# Side-chain changes in a nanobody modelled against TnpB

The target was the IS66 family insertion sequence element accessory protein TnpB from a Polyangiaceae bacterium.

Target sequence: MLDLFIPRQINKVLIYPKPISMRWGTTRLRSFCADTLGVEPQPDMAFLFTNKKQDTLLLYLVSEDGDQTLMKKLDRGAFMVPTAQPDGPPFVSVRRSALSKLFR

Starting nanobody, numbered sequentially: EVQLQASGGGFVQPGGSLRLSCAASGATSDLLAAGWFRQAPGKEREFVSAIIFGGSEIHYYADSVKGRFTISRDNSKNTVYLQMNSLRAEDTATYYCAWGDIYSYGSSYDYWGQGTQVTVSS

Backbone model:
Amino acid sequence: MLDLFIPRQINKVLIYPKPISMRWGTTRLRSFCADTLGVEPQPDMAFLFTNKKQDTLLLYLVSEDGDQTLMKKLDRGAFMVPTAQPDGPPFVSVRRSALSKLFR
Amino acid sequence: EVQLQASGGGFVQPGGSLRLSCAASGATSDLLAAGWFRQAPGKEREFVSAIIFGGSEIHYYADSVKGRFTISRDNSKNTVYLQMNSLRAEDTATYYCAWGDIYSYGSSYDYWGQGTQVTVSS
Repeated sequence: MLDLFIPRQINKVLIYPKPISMRWGTTRLRSFCADTLGVEPQPDMAFLFTNKKQDTLLLYLVSEDGDQTLMKKLDRGAFMVPTAQPDGPPFVSVRRSALSKLFR
Repeated sequence: EVQLQASGGGFVQPGGSLRLSCAASGATSDLLAAGWFRQAPGKEREFVSAIIFGGSEIHYYADSVKGRFTISRDNSKNTVYLQMNSLRAEDTATYYCAWGDIYSYGSSYDYWGQGTQVTVSS
């Protein structure tokens, strides 16, 4: 079961289904959400990214005074990334309560 | 346990407007999103627009309709709308609404309406 700290105000988690660099900082993450995902980050959203091996999770959040990232490296197992489809949004949106089901 | 009623289709001239409605009834409080899809005869069903609910709503559009169509929601009536402006002949299709959780990619909408016909012709 995936154990990830997510602030209480988050009611939706947006998952990008392709790998990104875990070295991206908040400036690049914000522009990626706005430009590539087409979603301007808001305080009730969290964005979840992973690397090619799917053993590292990067959670991106905005708040009233800035942006934050939380990185988690899995010792065993991998994050179960949803399969991308060509039609529709380039992300998957889930309620925070469903996030723990995305671990294998 | 959720039923959808799509309405608002009709016959309209090019350049005209229509507003589609999708009213949901039943156990709707746990649903995260709604969307509009369309299918013309002999073609595959294609994505038109999606709305992801919550305090900060996300509105998403296919490139072919962006700037002409607007998706919106009246939470008090459990109804999602598609305002279609500047209609073209290629917008002719049966329009379907769907509600659900988009947890699984591309096809995770759990409930689908029957469809409403939109015909754009001179």

All structures and shifts in binding reported here were computed, not measured.

## The CDR2 turn and the CDR3 loop

The starting nanobody served as the template, the best design so far. The first mutant, G54L/G55D, replaced CDR2 glycines that grazed target N11 and K12. The model indicated severely impaired binding. No reliable pose emerged; the turn may need glycine's small size or backbone freedom.

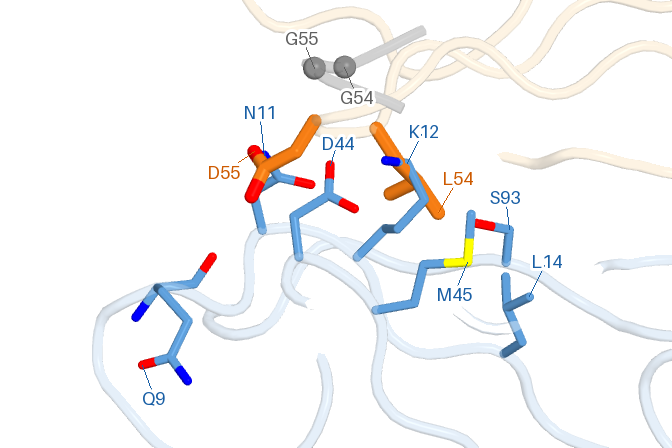
G54L/G55D overlaid on the earlier pose near target N11, K12 and D44, with old side chains gray, new ones orange and target residues blue. Here and below, any dashes link polar atoms that lie close in one sampled model; only those that persist from model to model count as bonds in the text.

I52N/I102F altered a CDR2 isoleucine packed against target K12, F91 and S93, and a CDR3 isoleucine that brushed V92 and S93. Predicted affinity trailed the template's by far. Again the binder could not be placed confidently, so lost nonpolar packing at 52 and added bulk at 102 both remained possible causes.

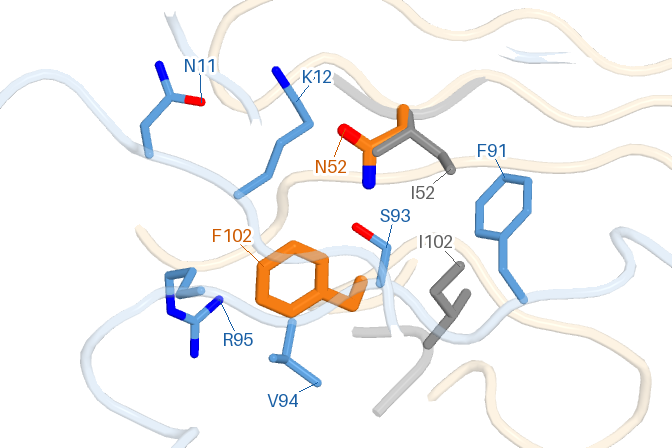
I52N/I102F overlaid on the earlier pose near target K12, F91, S93 and V94.

Y105F removed the hydroxyl from a CDR3 ring resting on target P82, A84 and Q85. Put simply, the mutant was expected to stick about as tightly as before, and it was not kept. F105 made no stable contact, suggesting that the original packing contributed little.

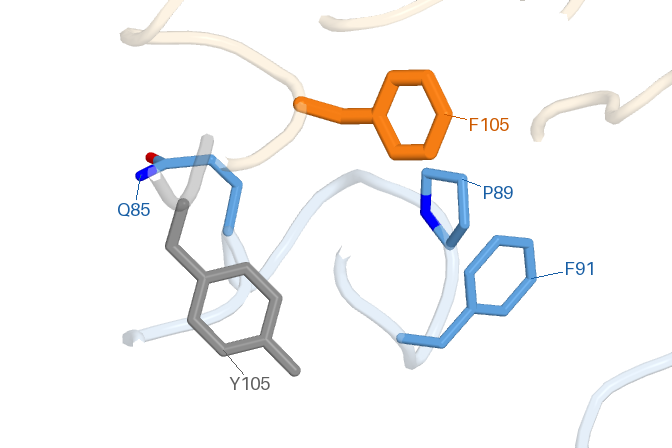
Y105F near target Q85, P89 and F91, with the old binder overlaid on the new pose.

G54D/Y105W changed the same tyrosine and the glycine beside target N11 and K12. This mutant was predicted to bind worse. D54 made a backbone hydrogen bond to target K12, and W105 packed on target K101 and L102, but binder L32 left target S93. The larger ring may have shifted the binder unfavorably, although G54D could also have been responsible.

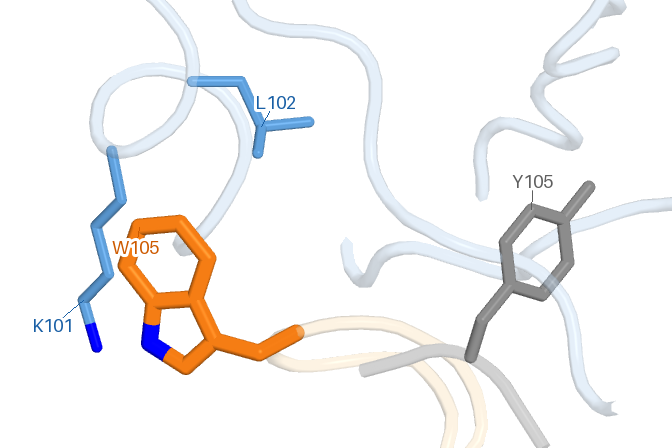
Y105W near target K101 and L102, with the old binder overlaid on the new pose.

## Contacts around target D44 and A98

S56T/I102D changed a CDR2 serine that hydrogen-bonded to target K12 and D44 and packed on Q42, along with the loosely engaged binder I102. Versus the template, it bound better in the model and became the new template. T56 kept the serine's bonds and added packing on target M45, plausibly through its extra methyl group. D102 settled against target A98, while binder G54 gained a backbone bond to target K12 and binder Y103 reached target K101. Neither change was tested alone.

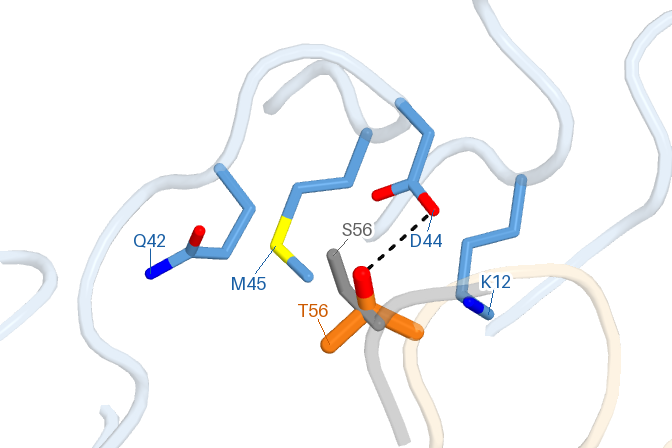
S56T among target K12, Q42, D44 and M45.

S29W/G55Y/G106S enlarged residues that only skimmed the target: S29 in CDR1 at R95, G55 at N11, K12 and D44, and G106 in CDR3 at T83. The model suggested that this greatly hindered recognition. None of the new side chains found a firm contact, and backbone bonds from binder L31 to target R95 and binder G54 to target K12 disappeared. The bulk apparently disturbed the loops without compensation.

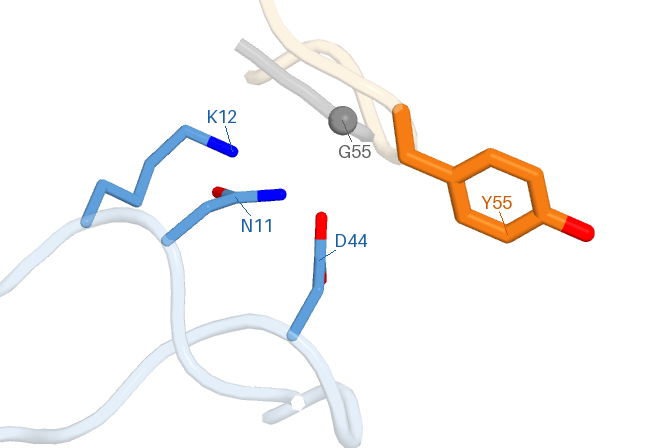
G55Y beside target N11, K12 and D44.

G54E/G55A/D102N replaced both turn glycines, including the one now bonded to target K12, and neutralized the aspartate on target A98. The computed result was sharply impaired binding. E54 formed a salt bridge with target R95 and A55 packed on D44, but the K12 bond was gone and N102 slipped off A98. The new charge pair seemingly could not offset these losses.

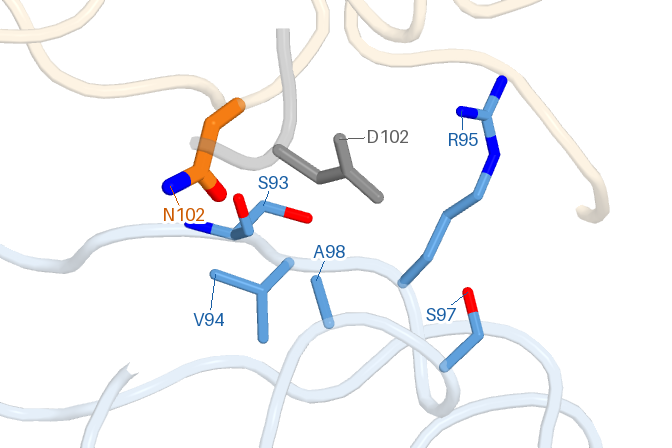
D102N near target S93, V94, R95 and A98.

## The target strand from F91 to R95

L32Y changed a CDR1 leucine lying on target S93 and V94. Its predicted affinity exceeded the template's, and it was carried forward. Y32 retained that packing, extended it to target K12 and R95, and hydrogen-bonded to S93. Tyrosine probably suited the site because its ring can lie against the aliphatic stems of lysine and arginine while its hydroxyl meets a polar partner.

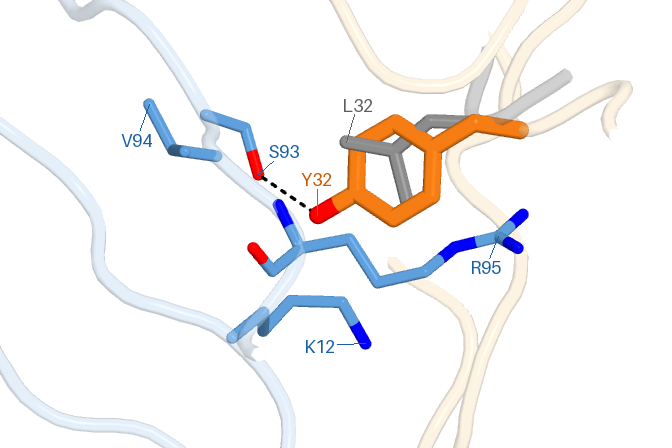
L32Y against target K12, S93, V94 and R95.

Y32E/I52L/F53S altered that tyrosine, the isoleucine on target K12, F91 and S93, and a CDR2 phenylalanine whose backbone bonded to K12. The mutant was expected to stick far less tightly. S53 preserved the backbone bond, but E32 packed only on target R95 and L52 only on F91. Stripping the cover from target K12 and S93 was the likely cost.

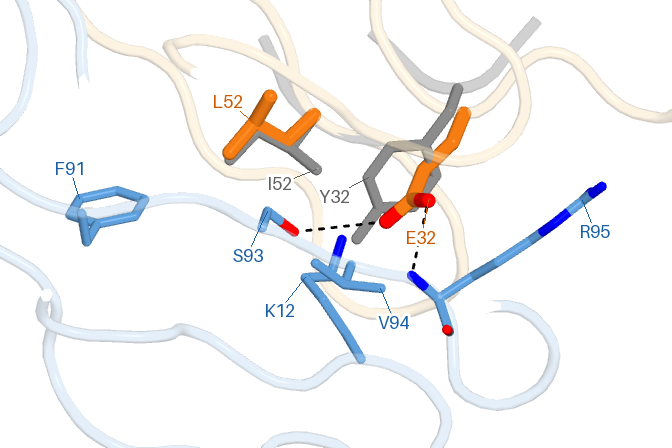
Y32E/I52L near target K12, F91, S93, V94 and R95.

S104G/Y105F/S107G reworked a loosely attached stretch of CDR3: S104 had no lasting contact, Y105 now skimmed target F91, V92 and S93, and S107 grazed Q85 and V92. The mutant was predicted to bind better and became the template. G104 formed a backbone-to-backbone bond with target S93, F105 packed on P89, F91 and S93, and G107 remained peripheral. Binder Y32 gained a bond to the target V94 backbone, though a few contacts elsewhere lapsed. Since Y105F alone had been neutral earlier, the glycines may have let the loop settle along the strand and seat the ring.

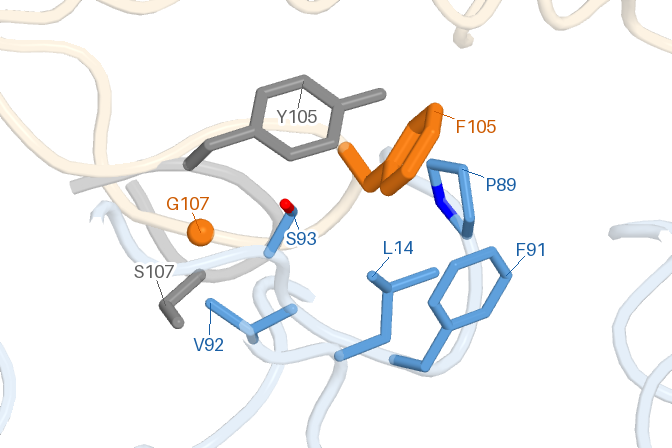
Y105F/S107G near target P89, F91, V92 and S93, with the old binder overlaid on the new pose.

F105P/G107L replaced that newly seated ring and the glycine near target Q85, F91 and V92. In the model it bound about as well as the template, which was retained. P105 packed only on target P89, while L107 picked up V92, perhaps trading one nonpolar contact for another.

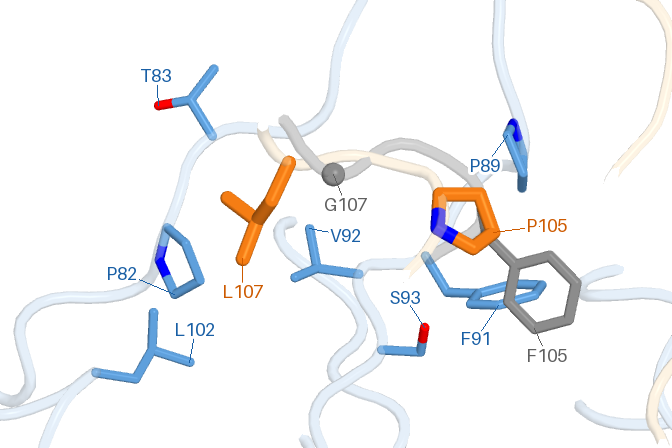
F105P/G107L near target P89, F91, V92 and S93.

D30S/D101P/G106S changed binder residues that all bonded through their backbones: D30 and D101 to target R95, and G106 to Q85 and F91. The model suggested that this hindered recognition. Those bonds vanished, and binder Y32 lost its hold on target K12 and S93. Proline lacks an amide hydrogen and serine is less flexible than glycine, so altered backbone geometry was a plausible cause.

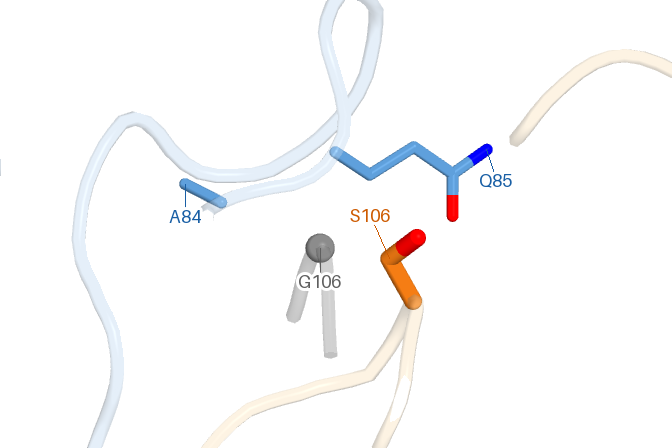
G106S near target A84 and Q85, with the old binder overlaid on the new pose.

## The surface around target K12 and S93

I52L/G54D/G104I changed the isoleucine on target K12 and S93 and the glycines whose backbones bonded to K12 and S93, respectively. Modelled binding was strongly impaired. D54 kept its backbone bond and formed a salt bridge with target R95, but L52 and I104 made only glancing contact, and binder Y32 lost its K12 packing and S93 bond. As with E54, pairing with R95 apparently could not compensate for a loosened interface.

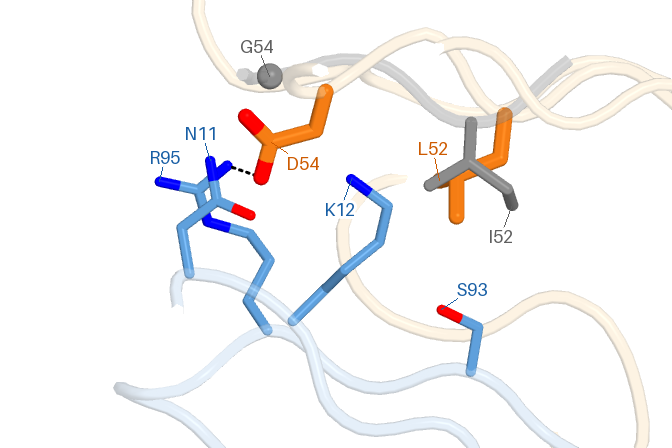
I52L/G54D near target N11, K12, S93 and R95.

I52V/G104R revisited the same isoleucine and the glycine bonded to target S93. Computed affinity fell below the template's. V52 preserved the packing, whereas R104 lost the backbone bond, and neighboring binder residues 101 to 103 lost contacts with target R95, A98 and V94. This pointed to position 104, where a large side chain may push CDR3 off the strand.

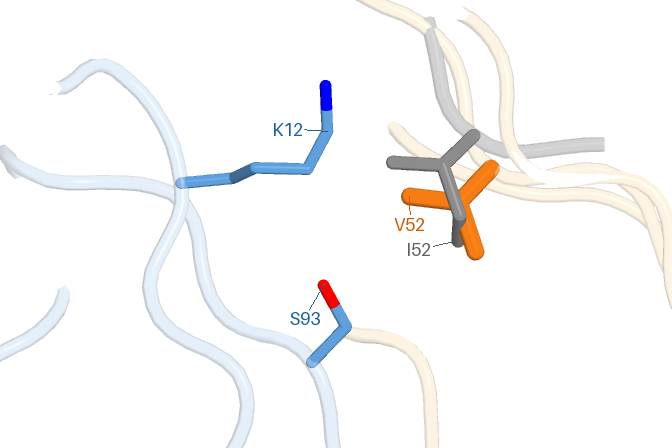
I52V against target K12 and S93.

Y32W enlarged the ring that packed on target K12, S93, V94 and R95 and hydrogen-bonded to S93 and the V94 backbone. It was expected to make the binder stick much less tightly. W32 packed on the same residues but made neither bond, implying that tyrosine's hydroxyl or its exact fit mattered beyond aromatic surface alone.

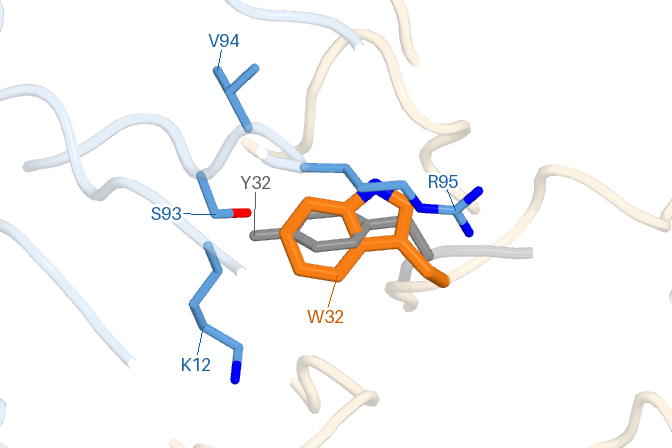
Y32W against target K12, S93, V94 and R95.

I58R/Y103Q changed a CDR2 isoleucine packed on target K12, L14, V39 and M45, and a CDR3 tyrosine on target V94 and L102. The mutant was predicted to bind far worse. No dependable pose was obtained. Both changes put polar groups against largely hydrophobic patches, and either might have been enough.

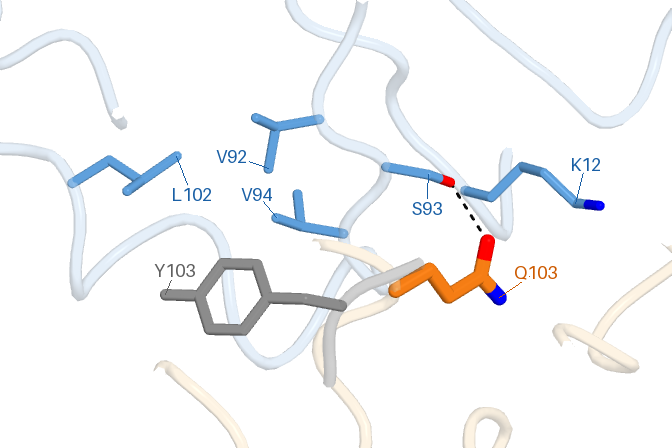
Y103Q near target V92, S93, V94 and L102.

G55K changed only the turn glycine bordering target N11, K12 and D44. Versus the template, it bound worse in the model. K55 formed no salt bridge with target D44, and binder G54 lost its bond to target K12. Every mutant replacing G55 had fared worse, whatever the charge, suggesting a need for glycine's conformation.

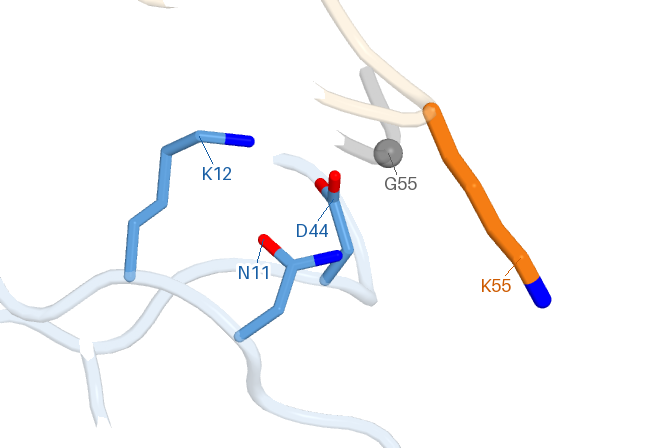
G55K beside target N11, K12 and D44.

## The interface as a whole

The best design carried L32Y/S56T/I102D/S104G/Y105F/S107G. It had a confidently modelled interface and was predicted to bind far better than the starting nanobody.

Final sequence: EVQLQASGGGFVQPGGSLRLSCAASGATSDLYAAGWFRQAPGKEREFVSAIIFGGTEIHYYADSVKGRFTISRDNSKNTVYLQMNSLRAEDTATYYCAWGDDYGFGGSYDYWGQGTQVTVSS

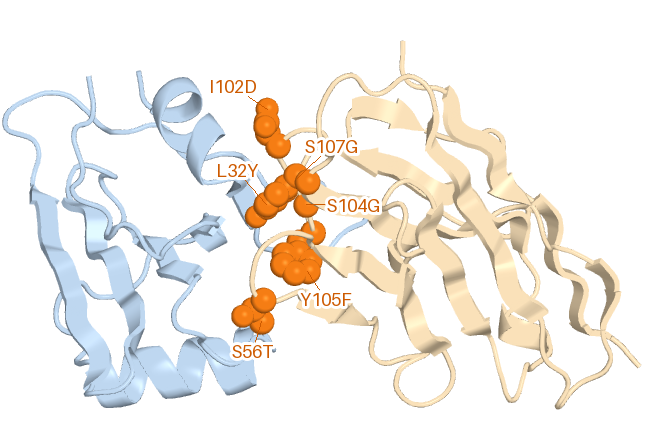
The final complex, with the target pale blue, the binder pale orange and side chains differing from the start as orange spheres.

The predictions favored a binder that both packed on and hydrogen-bonded to the target's F91–R95 strand. Tyrosine at binder position 32 had the clearest support. CDR3 followed the strand through backbone bonds from D101, D102, G104 and G106, with D102 also forming a salt bridge to target R95. Positions 105 and 107 tolerated a paired exchange of nonpolar contacts.

Around target K12 and D44, the favored binder had glycines at 54 and 55, threonine at 56 and a β-branched hydrophobic residue at 52. Binder I58 and Y103 covered nonpolar patches, while framework F37, R45, F47 and Y60 engaged the target's D87–F91 loop, although these framework residues were never varied.

The predictions argued against tryptophan at 32 and replacement of G55. With less certainty, because the changes came in combination, they also disfavored replacing G54 or G106, large side chains at 104, polar substitutions at 52, 58 or 103, and salt bridges gained at the expense of existing packing and backbone bonds.